Q: The target is NADH:ubiquinone oxidoreductase from Bacillales, possibly just one domain of it.

Target sequence: MYHNPYGYPTYMHHHQYVDHSYNRAPQFENKIGQYYILPKSVQLPTGYTIPANTRVFIHNVTLTTTGEELVTLVAPVLKGGNWVSETIKDIPASQL

Starting binder: GEEEEDKGIIELRYRFNKDDDDDDDKVIVRNLTILANVKRSEIAKKLIKRILKDKKGKILEAELNKKKGSKKMKKLLKELKKIVKEEVGLQ

This is the structural model for those sequences.
């Protein structure tokens, strides 16, 4: 019903309910072998949270059947008072 | 189950020249894992096309291999290999 006169715009592009995820070029495939600065924190399944602005290494990418990138990264993690490098597999690109 | 027989893991291995000005000997080898499903084959086809087109003119060779999957993957693999050849001009 676009004959909707009630003042909320239905034409704004952020209100378009079309998912174009399958049309995007893979973003992290081109970053394999590069460092990447996290724009937001990443919560791991272990409960550990990697803070925003942490520099991580993009180790590899797996493409899913829906075209999503699952990113394997290497990040500094604090364990027992020591910083260690951890390889974290299969982080959805949407969290990066 | 029937869904498991539809699933596979494909490896796209490709070599390309890094486009910097200082060295034509810098060849990058990349292995990319692609989760595939024979019933959702158009997504895999589009992804492979997009990846290879993004590197158009820099790809030296590309190879696509089945890493895991039933014989049902064979037809899809043939179709994907054809797309790889067409995109990189290896024919």
């Amino acid at each position: 019903m676009y004959h909707n006169p009630y003042g909320y715009p239905t034409y704004m592009h952020h209100h378009q309910y079309v998912d174009h995820s399958y049309n995007r070029a893979p973003q992290f495939e081109n970053k394999i072998g590069q460092y990447y600065i996290l724009p937001k924190s990443v919560q791991l399944p272990t409960g550990y949270t990697i803070p925003a602005n942490t520099r991580v290494f993009i180790h590899n990418v797996t493409l899913t059947t829906t075209g999503e990138e699952l990113v394997t990264l290497v990040a500094p993690v604090l364990k027992g008072g020591n910083w260690v490098s951890e390889t974290i597999k299969d982080i959805p690109a949407s969290q990066l | 189950g029937e869904e498991e027989e539809d699933k596979g893991i494909i490896e796209l291995r490709y070599r390309f020249n890094k486009d910097d000005d200082d060295d034509d000997d810098k060849v990058i080898v990349r292995n990319l894992t692609i989760l595939a499903n024979v019933k959702r084959s158009e997504i895999a086809k589009k992804l492979i096309k997009r990846i290879l087109k993004d590197k158009k003119g820099k790809i030296l060779e590309a190879e696509l291999n089945k890493k895991k999957g039933s014989k049902k993957m064979k037809k899809l693999l043939k179709e994907l290999k054809k797309i790889v050849k067409e995109e990189v001009g290896l024919q």

A: All structures and binding effects here come from prediction, and none from a laboratory measurement.

Q: What do the binder substitutions K7->E and K46->N do in the first round?

A: Computed binding goes up, and both are carried into the parent sequence. Position 7, in the binder's first strand, has no lasting target contact with either side chain, and position 46, in its second helix, only grazes target Y22 before and after. Elsewhere, binder L35 gains a backbone hydrogen bond to target T65, and binder N37 settles against that same threonine. The substitutions make the binder less positive, but their own contacts do not explain the gain, and neither can be credited alone.

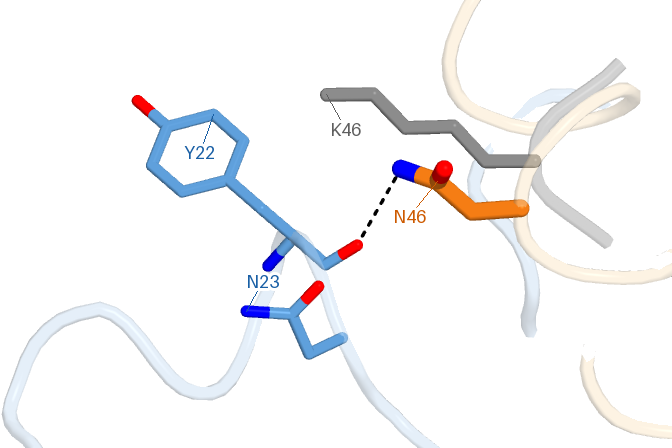
Binder K46->N beside target Y22 and N23, with the old side chain in gray, the new one in orange and target residues in blue. Dashes in these pictures mark polar contacts in a single prediction; a bond that most other predictions lack is treated as absent in the text.

Q: What about L35->E together with L47->I?

A: The pair is expected to reduce affinity sharply, and the binder can no longer be placed reliably. In the parent sequence, L35 on the second strand lies against target T62 and T64 while its backbone pairs with L63 and T65. Binder L47, on the second helix, touches target L63. Glutamate may bring an unwelcome charge to the paired strands, and isoleucine, which branches closer to the backbone, may fit the helix less well. Either could be responsible.

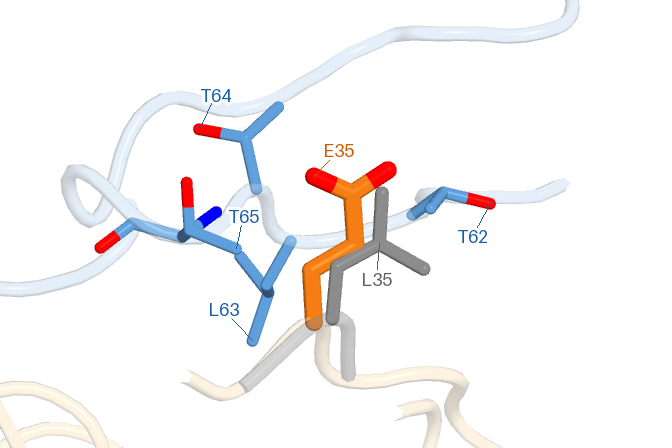
Binder L35->E near target T62, L63, T64 and T65.

Q: How does the binder fare with R30->L and L32->T?

A: Computed binding goes down steeply, leaving no dependable model of the complex. Both positions lie on the second strand. Binder R30 forms a salt bridge with target E29, hydrogen bonds to the backbone of target E29 and I32, and rests against that isoleucine. Binder L32 also leans on E29. Leucine cannot make arginine's polar bonds, and threonine offers less nonpolar surface than leucine, so both substitutions plausibly weaken the hold around E29.

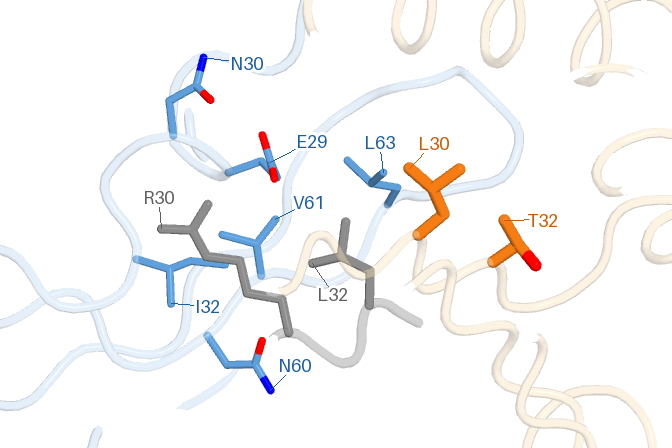
Binder R30->L and L32->T, with target E29, N30, I32, N60, V61 and L63.

Q: And K55->Y on its own?

A: It is expected to reduce affinity greatly, with no trustworthy bound arrangement. From the second helix, binder K55 makes a salt bridge to target E29 and a hydrogen bond to target N30. Tyrosine can donate a hydrogen bond, but it is uncharged and its ring is rigid, which probably suits this acidic spot poorly.

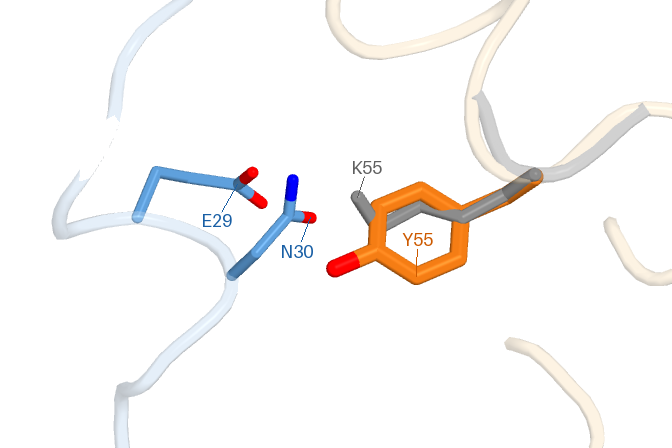
Binder K55->Y next to target E29 and N30.

Q: The next round combines R30->Y with T33->R. What happens?

A: There is a large drop in computed binding, and the binder's position becomes uncertain. Tyrosine cannot reproduce the salt bridge from binder R30 to target E29. Binder T33 normally sits against target T62 and pairs its backbone with target L63. Threonine favors strands, so a long, charged arginine might unsettle that pairing, though its effect cannot be separated from the change at 30.

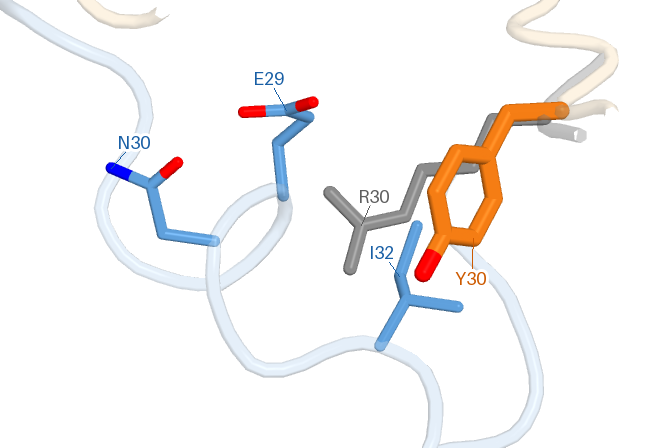
Binder R30->Y by target E29, N30 and I32.

Q: What comes of R30->G with D54->N?

A: Together they are expected to reduce affinity severely, and no clear binding mode emerges. Glycine removes the side chain that reaches target E29 and I32, and it can loosen a strand. Binder D54, in the second helix, hydrogen bonds to target N30 but sits near the like charge of E29. Asparagine would remove that repulsion, yet any benefit is invisible in this pairing.

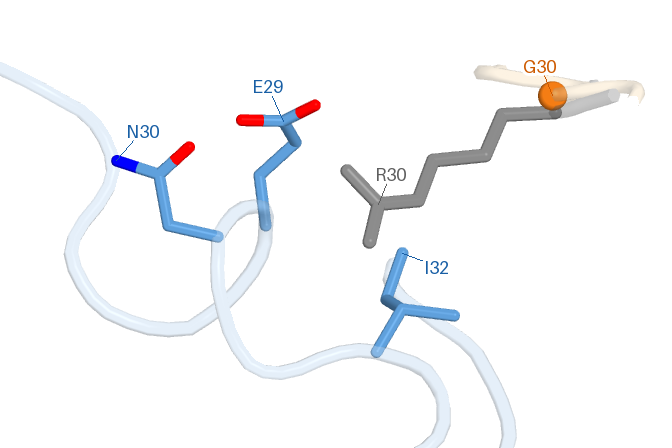
Binder R30->G, shown with target E29, N30 and I32.

Q: What if the only substitution is D54->Q?

A: Computed binding goes down. Glutamine removes the negative charge near target E29, but it loses the hydrogen bond to N30 and only brushes target A25, E29 and N30. The short aspartate seems to position its hydrogen bond well enough to outweigh the nearby like charge.

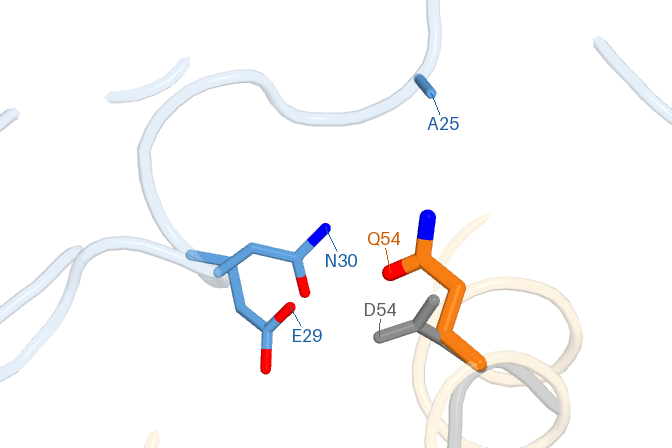
Binder D54->Q among target A25, E29 and N30.

Q: What does R50->F do?

A: A major reduction in affinity is expected, and the prediction cannot settle on a complex. Binder R50 extends from the second helix to a target loop, hydrogen bonding to the backbone of R24 and lying against A25. Phenylalanine offers nonpolar surface but no side-chain donor, so the lost backbone bond is a likely cause.

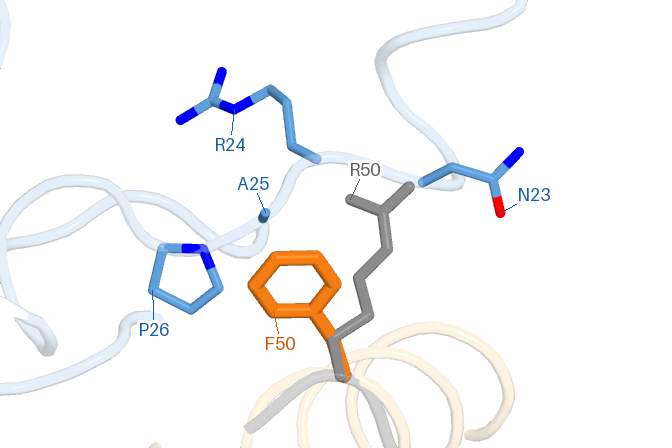
Binder R50->F at the target loop of N23, R24, A25 and P26.

Q: And L32->Q?

A: Computed binding goes far down, again without a reliable placement. Binder L32 rests against target E29. Although that neighbor is charged, its side chain has a nonpolar stem, and the result suggests that this strand position needs hydrophobic contact more than a polar amide.

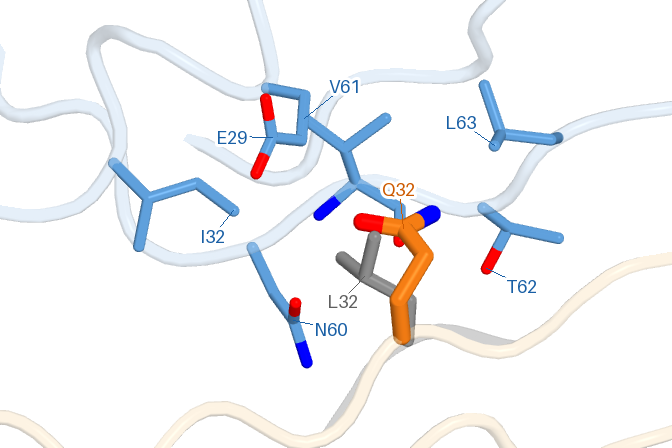
Binder L32->Q with target E29, I32 and N60 through L63.

Q: What is the effect of K58->R?

A: It is expected to enhance affinity, and R58 joins the parent sequence. This binder loop position has no persistent contact with the target as either lysine or arginine, and the charge stays the same. The contacts offer no explanation for the gain.

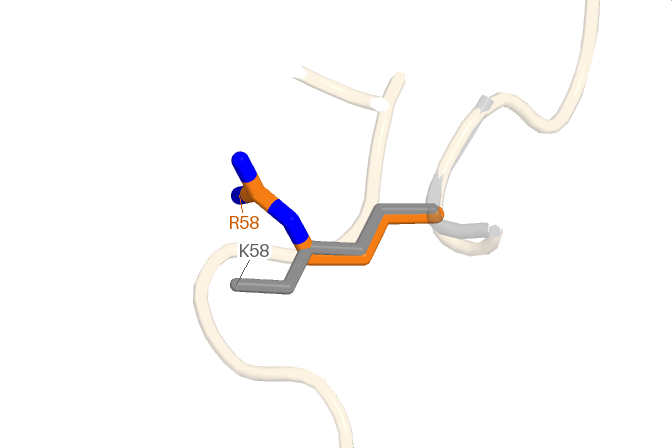
Binder K58->R, with no target residue close enough to draw.

Q: How about A36->S and R40->Q?

A: Computed binding goes down by a wide margin. Binder position 36, on the second strand, only skims target T65 as either alanine or serine. Binder R40, in a loop, hydrogen bonds to T65, whereas the shorter glutamine makes just a faint contact. That lost bond is the visible difference, although serine may contribute too.

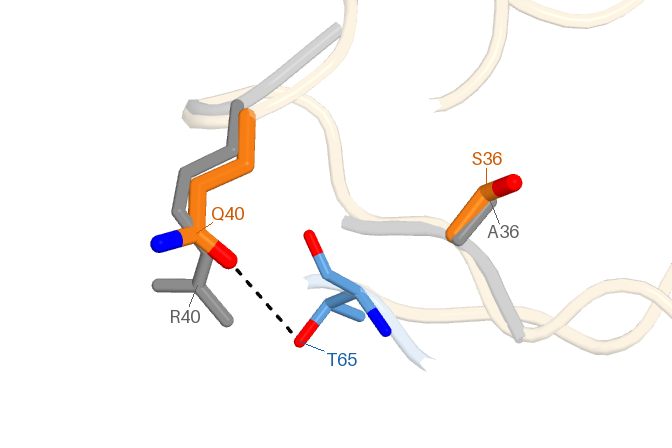
Binder R40->Q and A36->S around target T65.

Q: What does the round with K55->F show?

A: The substitution is expected to reduce affinity heavily, and the bound geometry is unresolved. Phenylalanine can supply neither binder K55's salt bridge to target E29 nor its hydrogen bond to N30. Tyrosine fares similarly, which suggests that an uncharged ring is a poor match here, with or without a hydroxyl.

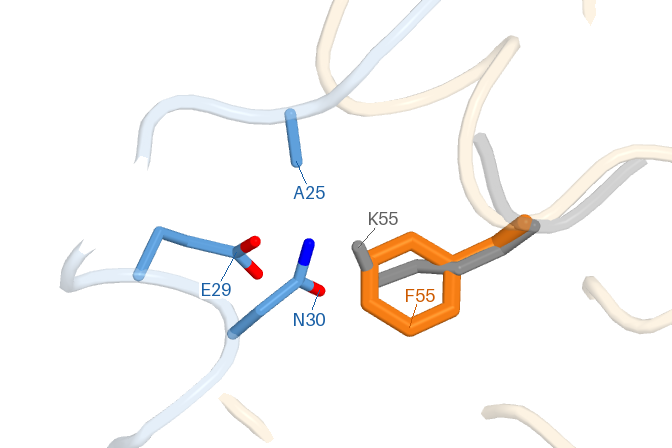
Binder K55->F near target A25, E29 and N30.

Q: What happens with R30->N and R40->N?

A: Computed binding goes down markedly. Asparagine at binder position 30 only grazes target E29 and I32, giving up the salt bridge and backbone hydrogen bond. At 40 it likewise fails to keep the hydrogen bond to target T65. Binder L32 gains contact with target V61, but binder D54 loses its bond to target N30. Asparagine appears too short for either arginine's job, though the damage cannot be divided between them.

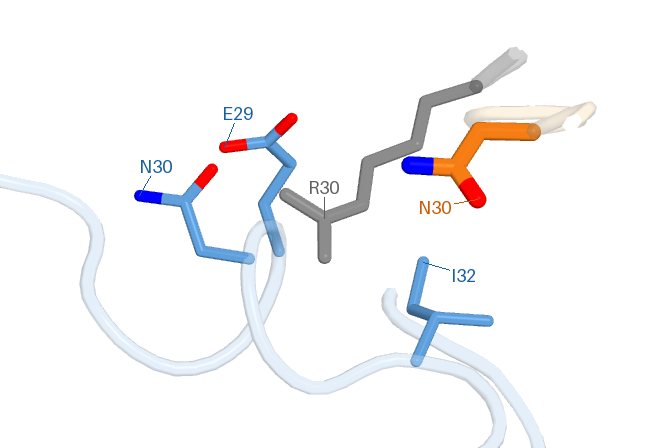
Binder R30->N facing target E29, N30 and I32.

Q: And K55->R, which keeps the charge?

A: This is expected to reduce affinity, though less than the aromatic substitutions. Binder R55 keeps the salt bridge to target E29 but not the hydrogen bond to N30. The interface also shifts: binder L32 picks up target V61 and L63, and binder L47 picks up target P26. Meanwhile, binder R30 loses its salt bridge to E29, and binder D54 moves off E29 and loses its bond to target N30. Positive charge seems helpful, but the bulkier arginine may disturb the neighboring polar contacts.

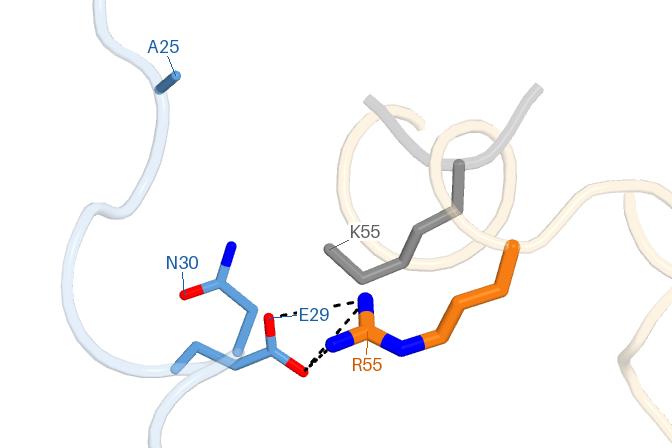
Binder K55->R alongside target A25, E29 and N30.

Q: What about L32->I?

A: Computed binding goes up, and the parent sequence takes on the substitution. Binder I32 keeps leucine's contact with target E29 and adds one with target L63. Isoleucine is hydrophobic and well suited to strands, so it plausibly fills the space between those residues better. That also fits the large predicted loss with polar glutamine.

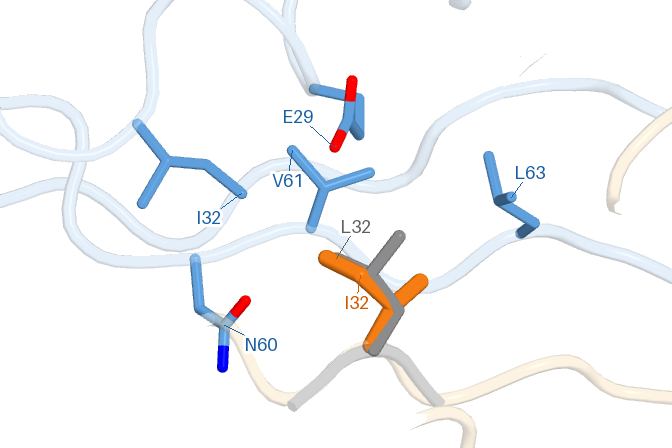
Binder L32->I amid target E29, I32, N60, V61 and L63.

Q: How do K53->N and D54->S turn out?

A: They are expected to reduce affinity drastically, and no credible complex is predicted. In the parent sequence, binder K53 lies against target N23 from the second helix, while binder D54 touches target R24 and A25 and hydrogen bonds to N30. Both replacements are shorter and may fall out of reach or weaken the helix, but their separate effects are unknown.

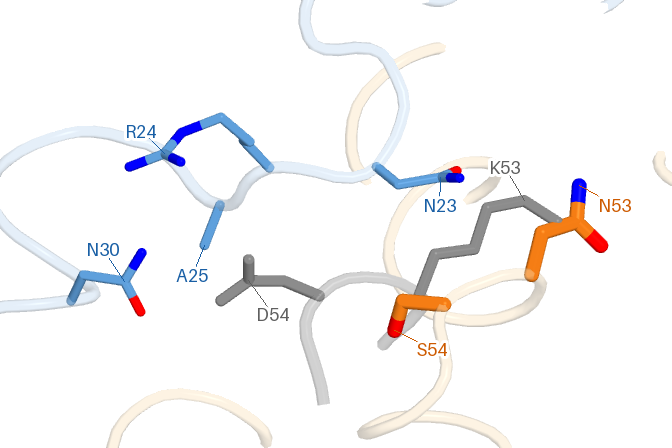
Binder D54->S and K53->N with target N23, R24, A25 and N30.

Q: Which design is best overall?

A: It is the one carrying K7->E, L32->I, K46->N and K58->R. Its computed binding is far above the starting binder's, and its interface is predicted with confidence.

Final binder: GEEEEDEGIIELRYRFNKDDDDDDDKVIVRNITILANVKRSEIAKNLIKRILKDKKGRILEAELNKKKGSKKMKKLLKELKKIVKEEVGLQ

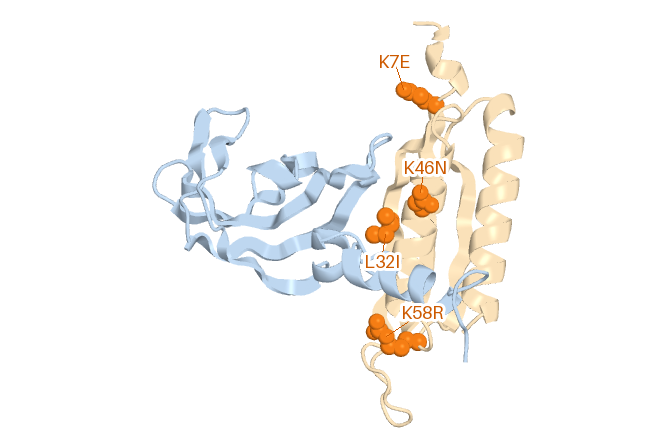
The whole final complex, with the target in pale blue, the binder in pale orange and side chains that differ from the start as orange spheres.

Q: So what does this target want from a binder?

A: The predictions favor a strand that pairs with the target backbone at L63 and T65, using binder T33 and L35. Hydrophobic side chains at binder 32, 34 and 47 gather around target L63, with isoleucine preferred at 32. Binder I43 lies against target T65 and T66, and the long R40 hydrogen bonds to T65.

They also favor a polar network around target E29 and N30. Binder R30 and K55 supply positive charge to E29, Y14 hydrogen bonds to it, and the short D54 bonds to N30. Along the adjoining target loop, binder R50 donates a hydrogen bond to the R24 backbone, while I51 touches P26 and K53 touches N23.

Single substitutions argue against aromatic rings at binder 50 or 55, arginine at 55, and glutamine at 32 or 54. Replacing R30 or R40, or adding charge at 33 or 35, also looks unfavorable, though that evidence comes only from paired substitutions.